Mutating a helical minibinder against a cupin domain

The target is a cupin type-2 domain-containing protein from Eubacteriales: MNGEHIDMAQMPWTQIKPGADRITIHGEKCSAVLNRIVFGFPDYYHKHTNEQISYIVSGSCDFTVGELTYHAGQGDFIVIPSDTVHNATVTDPAGCTMLDIFSPRREEFPAGNPGWNAGNGV

The starting design is an 82-residue minibinder: GYKEEIERIERAVREMADELPNATPEDKAEFVRRAAELYREAKALGPTTLEEKVLFSQAKNLIFDFFTELGVDFEAIRKLMA

Computed backbone of the complex, before any changes:
Amino acid sequence: MNGEHIDMAQMPWTQIKPGADRITIHGEKCSAVLNRIVFGFPDYYHKHTNEQISYIVSGSCDFTVGELTYHAGQGDFIVIPSDTVHNATVTDPAGCTMLDIFSPRREEFPAGNPGWNAGNGV
Amino acid sequence: GYKEEIERIERAVREMADELPNATPEDKAEFVRRAAELYREAKALGPTTLEEKVLFSQAKNLIFDFFTELGVDFEAIRKLMA
């Protein structure tokens, strides 16, 4: 299998809902997902079987993992174990952009990268 | 219990959503007021446990989505859900 170069300047953001934009890149065993969230977007406590590592690309948020809340800013990483309830609430008035790495892939997210074809229709 | 009250609130929102295709402008204005009241009820239940916070956030997102379906803009939704 050949690798894939993705020019992020050419990748359109997809609005998931008002105030939340996403770009999803699927690899063979993991996903890299950019989430761009506005200030005031409602919190959403959730969990999934994928392990997640979040990196704060810009802005800031209060990141809750289980019972603990961390104030996270640009350059910070948060590790979210499998099946652990978590939420990120934006604290920067200019918004927060996060890079979320999942393993295994977040199959339910449609791929943004053109070379991906894992048999997942949507 | 807490879960039962949240489910009641969610059911009320879904019932309004089911009526949306036949709603008049006056109906939609009433739906906005009713959804905002339901959000305040959910918030007033005061989630304390992690499970309760999960349930509350699910109801919150259902209500947010309903406001979006009603055509309420994001800044107005923020005020309604403050």

The site is mostly loops, centred on target residues P42, D43, Y44 and Y45, with the binder's third helix lying along them. At one end, binder L50, K53 and V54 cover a patch formed by target Y45, G66, E67 and V85. In the middle, binder S57 and N61 hydrogen-bond to the target backbone, and binder K60 pairs with target D43. Further along, binder F64, D65 and T68 meet the target's K17–P18 segment, while F74 and R78 of the fourth helix reach the target's V38–F41 loop.

Every structure and outcome here is predicted by computer, and none was measured. Each step mutates the template, meaning the best design so far, and is compared with it.

Step 1 makes the mutations F64→N and R78→F, and the modelled interaction gets much weaker. In the template, F64 lies against target K17, P18 and P42, and R78 against target G40. The variant cannot be placed reliably on the target. Aromatic rings pack well on prolines, so trading F64 for a small amide is a plausible cause, though either mutation could be responsible.

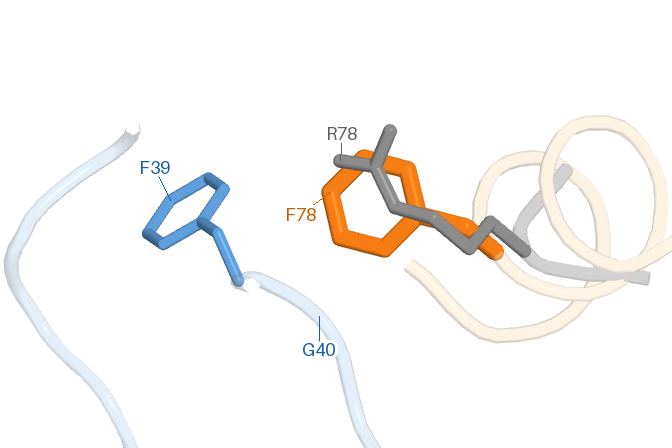
R78→F near target F39 and G40, with the old side chain gray, the new one orange and target residues blue. Here and below, any dashes link polar atoms that lie close in one sampled model; the text follows the consensus of the predictions, so the two can differ.

Step 2, K53→A with F74→Y, also leaves the predicted interaction far weaker, with no dependable pose. Alanine lacks the long chain that K53 rests on target Y45. Tyrosine adds a hydroxyl where F74 meets target P18, V38 and F41, and burying a polar group among these nonpolar residues may be costly.

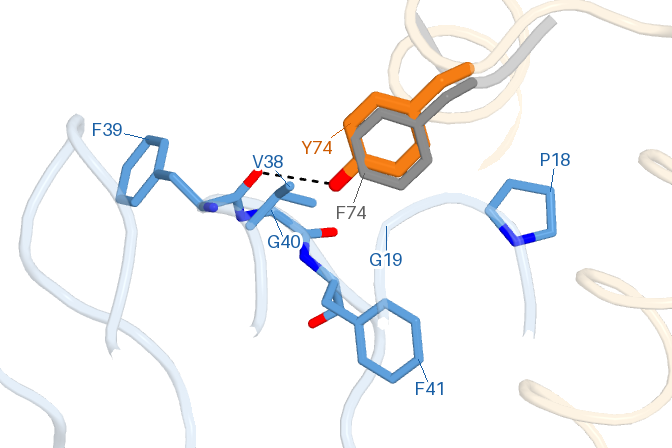
F74→Y beside target P18, V38 and F41.

Step 3 combines K53→Y, V54→A, S57→D and N61→Q, and the modelled interaction weakens sharply. The original residues all meet the target's D43–Y45 stretch, with S57 bonding to the backbone of target Y45 and N61 to that of target D43. No clear binding mode survives, perhaps because so much of the central contact changes at once.

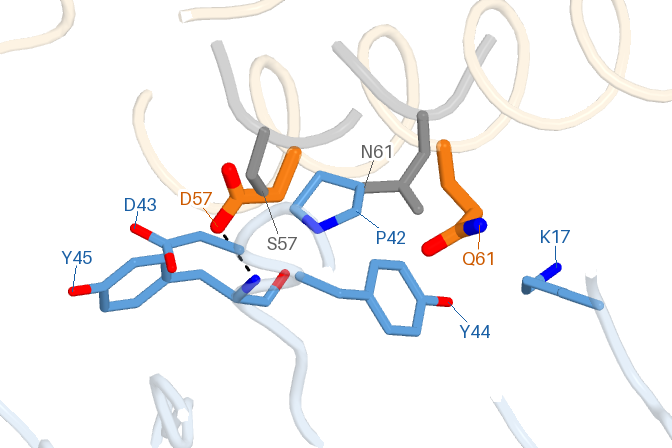
S57→D and N61→Q alongside target D43, Y44 and Y45.

With L50→G, K53→F, S57→N and F64→Y in step 4, the computed interaction is much weaker. Glycine removes the side chain that covers target G66, E67 and V85, and it tends to loosen helices. The other mutations alter residues facing target Y45 and the prolines P18 and P42. The variant's placement is too uncertain to single out a cause.

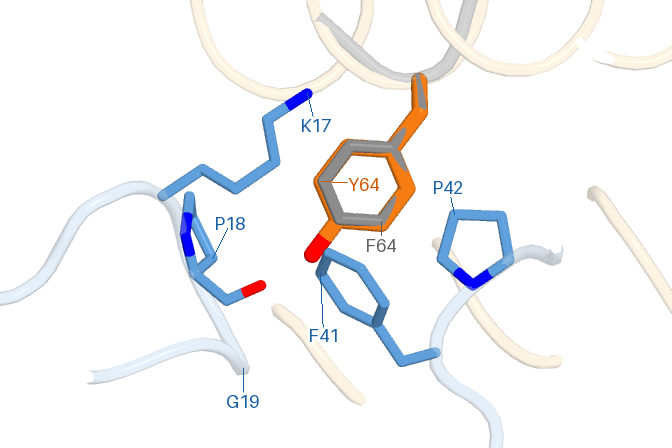
F64→Y laid onto the template's pose, near target K17, P18 and P42.

Step 5 makes the single mutation V72→H, and the modelled interaction gets stronger. V72 sits in the loop between the third and fourth helices and has no lasting contact with the target. Histidine only grazes target P18, which hardly explains the gain; a more polar residue may simply suit this loop. H72 joins the template.

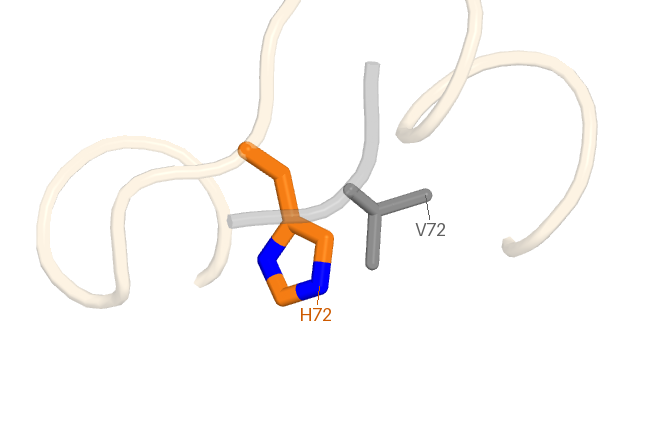
V72→H, with no target residue near enough to draw.

Step 6 introduces L50→F, S57→P, N61→K and F64→E, which greatly weaken the predicted interaction. There is no trustworthy pose, but chemistry suggests several problems. Proline can disrupt the helix just where S57 bonds to target Y45, lysine brings positive charge near target K17, and glutamate replaces the ring that lies on target P18 and P42.

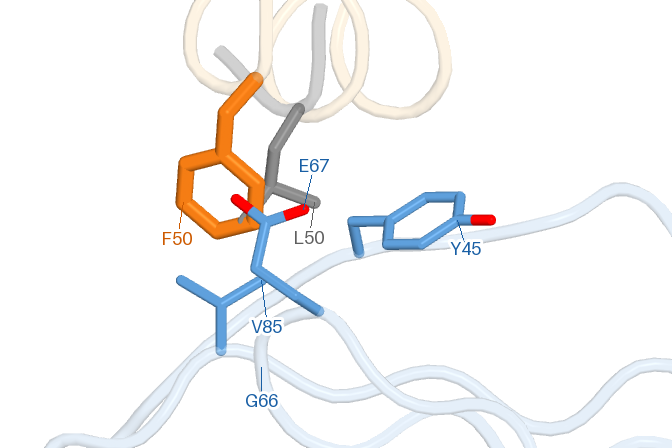
L50→F overlaid on the template's pose, beside target Y45, E67 and V85.

In step 7, S57→A, K60→Q, F64→R and R78→H make the modelled interaction weaker. A57 still touches target Y44 but loses serine's bond to the target Y45 backbone. Q60 gains a bond to the backbone of target D43 as binder N61 loses its own. R64 bonds to the backbone of target P18 but no longer rests on target K17, and H78 just brushes target G40. The new hydrogen bonds apparently do not repay what is lost.

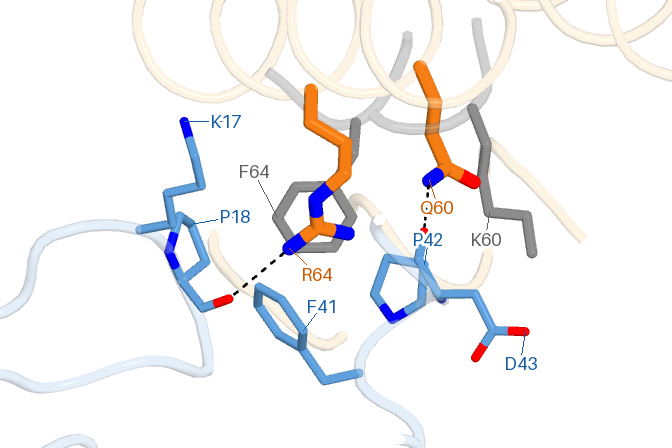
F64→R and K60→Q with target K17, P18, P42 and D43.

Step 8 tries S57→D alone, and the modelled interaction is essentially unchanged. Aspartate keeps the bond to the target Y45 backbone and the contact with target Y44, while the bond to the target D43 backbone passes from binder N61 to K60. This tolerance suggests that D57 alone does not account for step 3. The template keeps serine.

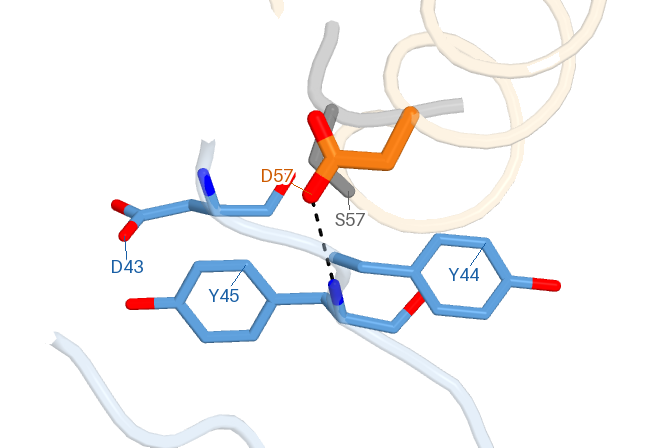
S57→D next to target D43, Y44 and Y45.

Step 9 pairs Q58→F with F74→M, and the predicted interaction weakens. F58, on the third helix, makes fuller contact with target Y44 than glutamine does. M74 keeps target V38 and G40 but gives up target P18 and F41. A flexible chain probably fills this patch less well than a flat ring, although F58 may carry a cost too.

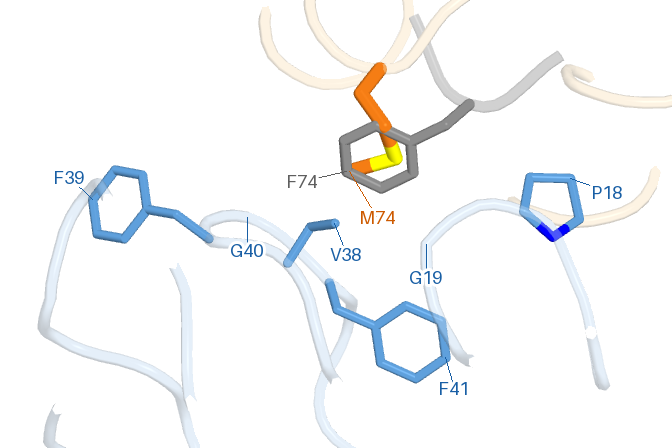
F74→M among target P18, V38, G40 and F41.

Step 10 changes only D73→F, and the modelled interaction becomes far weaker. D73 is a loop residue with no consistent target contact, so contacts do not explain why the variant lacks a reliable pose. Aspartate often caps the start of a helix, and here it may help position the fourth helix and its F74.

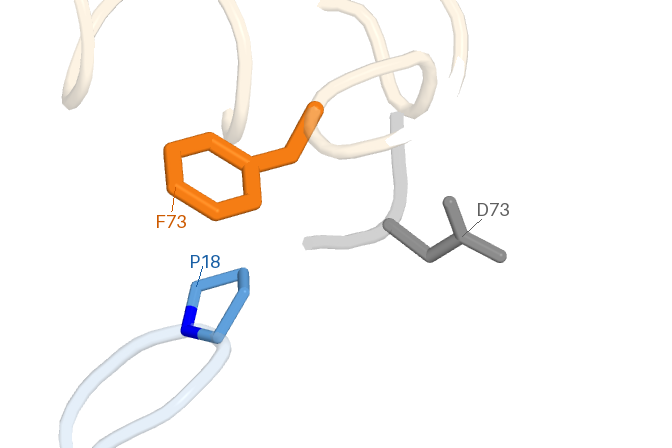
D73→F placed on the template's pose, with target P18.

D65→R and F74→L, in step 11, give a much weaker computed interaction and no convincing complex. D65 forms a salt bridge with target K17, and arginine would turn that attraction into repulsion. Leucine remains hydrophobic but is smaller than the ring that spans target P18, V38, G40 and F41. Both changes may contribute.

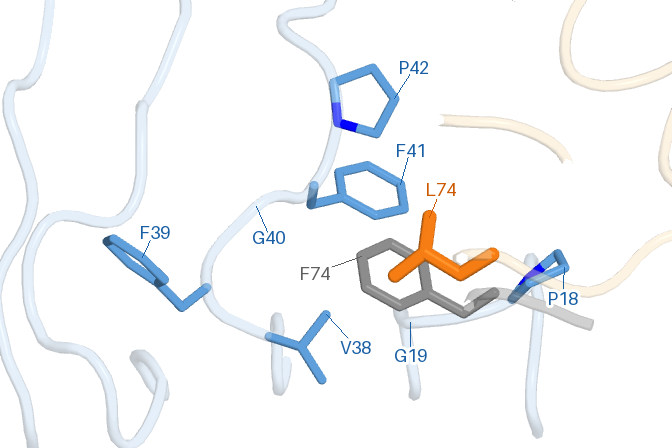
F74→L facing target P18, V38, G40 and F41.

Step 12 makes K60→Q and F66→L, and the modelled interaction gets much stronger. In the template, K60 rests on target P42 but no longer has its starting salt bridge. Glutamine keeps that packing and hydrogen-bonds to the backbone of target D43, while binder N61 leaves that backbone and bonds to target K17. An amide, able to donate and accept hydrogen bonds, may suit this exposed backbone. Position 66, on the same helix, has no persistent target contact with either side chain, but could affect the binder's own packing. The credit cannot be divided, and both mutations enter the template.

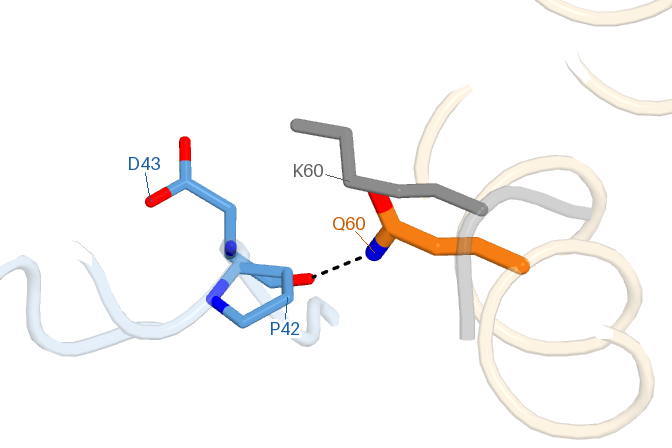
K60→Q beside target P42 and D43.

Step 13 brings Y39→H, N61→D, E69→G and R78→I, and the predicted interaction strengthens. D61 turns the hydrogen bond with target K17 into a salt bridge and stays against target Y44, so that lysine now pairs with both binder D61 and D65. I78 settles on target P42, whereas the template's R78 has no stable contact. Binder positions 39 and 69, in the second and third helices, make no steady contact before or after. The charge pair and the nonpolar packing are likely contributors, though neither is isolated. All four mutations are carried forward.

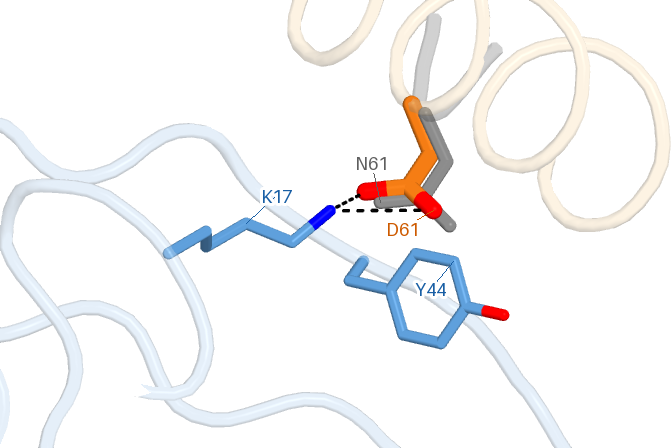
N61→D with target K17 and Y44.

In step 14, D61→Q and D65→K make the modelled interaction far weaker. Neither position now forms a salt bridge with target K17. Q61 hydrogen-bonds to that lysine and to the backbone of target P42 and D43, while K65 finds no regular partner. Binder F64 also loses touch with target K17, and binder Q60 loses its backbone bond. Neutral hydrogen bonds seem a poor substitute for negative charge here, at least with a new lysine nearby.

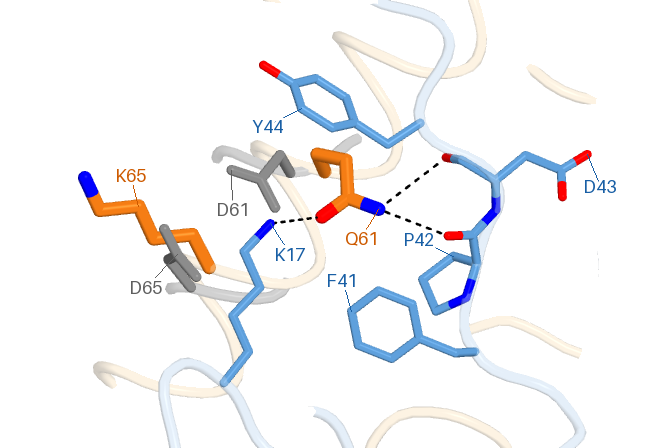
D61→Q and D65→K around target K17, P42, D43 and Y44.

Step 15 is S57→N alone, and the computed interaction weakens greatly. Asparagine bonds to the backbone of target D43 and Y45, but the binder shifts: its F64 leaves target K17 and P42, and its Q60 loses the bond to target D43. A local gain appears to cost contacts further along the helix. Size alone is an unlikely explanation, since the similarly sized aspartate is tolerated on the earlier template of step 8.

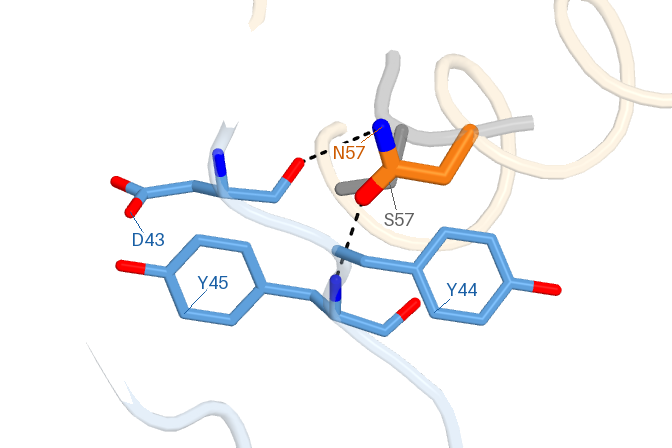
S57→N against target D43, Y44 and Y45.

Step 16, N22→R, leaves the modelled interaction about where it was. Neither side chain at this loop position holds a contact with the target, which fits the lack of effect. The template keeps N22.

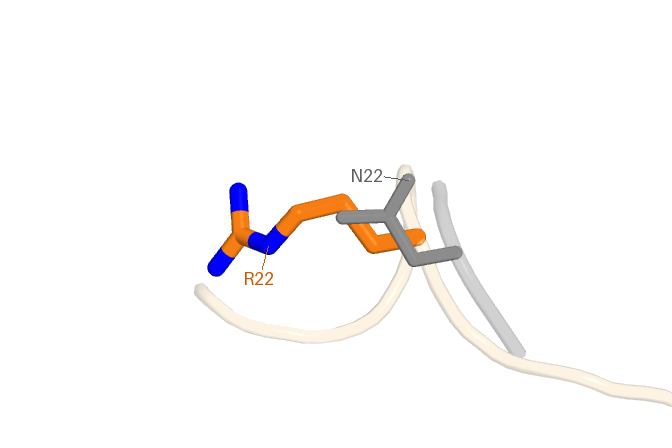
N22→R, with no target residue close enough to show.

With S57→Y in step 17, the predicted interaction is much weaker. The ring lies against target D43, Y44 and Y45, but the hydrogen bond to the Y45 backbone disappears, and binder V54 loses its contact with that same target tyrosine. The bulky ring probably prevents the close approach that serine allows.

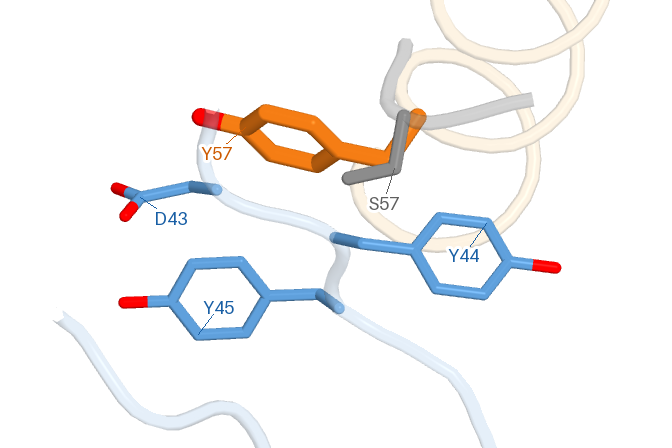
S57→Y near target D43, Y44 and Y45.

Step 18 combines L50→A, V54→I, F64→A and I77→D, and the modelled interaction gets far weaker, with no well-defined pose. The alanines strip hydrophobic surface from both ends of the contact, opposite target V85 and opposite target P18 and P42. I54 adds bulk by target Y45, and D77 puts a charge where the fourth helix skims target P18. Lost packing is a reasonable, unproven explanation.

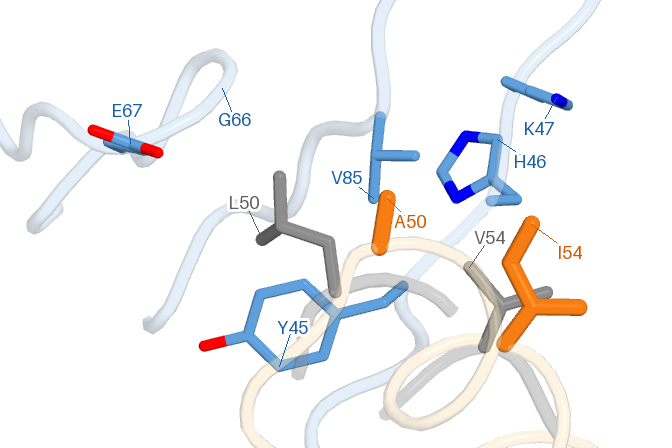
V54→I and L50→A by target Y45, G66, E67 and V85.

The best design overall is the template from step 13, whose predicted interaction is much stronger than the starting design's. It carries Y39→H, K60→Q, N61→D, F66→L, E69→G, V72→H and R78→I.

Its sequence is: GYKEEIERIERAVREMADELPNATPEDKAEFVRRAAELHREAKALGPTTLEEKVLFSQAQDLIFDLFTGLGHDFEAIIKLMA

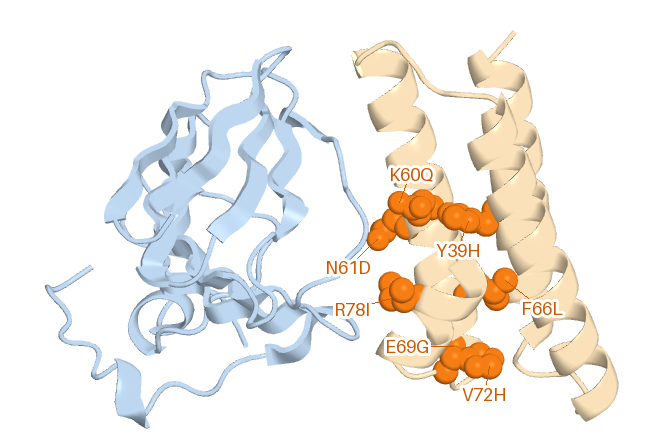
The final complex, with the target pale blue, the binder pale orange and the side chains that differ from the start as orange spheres.

Against this target, the predictions favor a polar centre flanked by nonpolar packing. In the centre, they favor serine at binder position 57 bonding to the target Y45 backbone, with aspartate tolerated on an earlier template. They also favor glutamine at 60 for the target D43 backbone, and acidic residues at 61 and 65 around target K17. On one flank, binder L50, K53 and V54 supply aliphatic surface for target Y45 and V85. On the other, binder F64 and F74 lay rings on the target's prolines and V38–F41 loop, supported by binder T68 and I78. Histidine at binder position 72 helps, for reasons the contacts leave open.

The predictions disfavor asparagine or tyrosine at binder position 57, removal of the acidic pair, and phenylalanine in place of the loop residue D73. Every variant that replaces binder F64 or F74 also has a weaker modelled interaction. Those replacements always come with other mutations, as do the gains at 60, 61 and 78, so these preferences are less certain than those tested singly.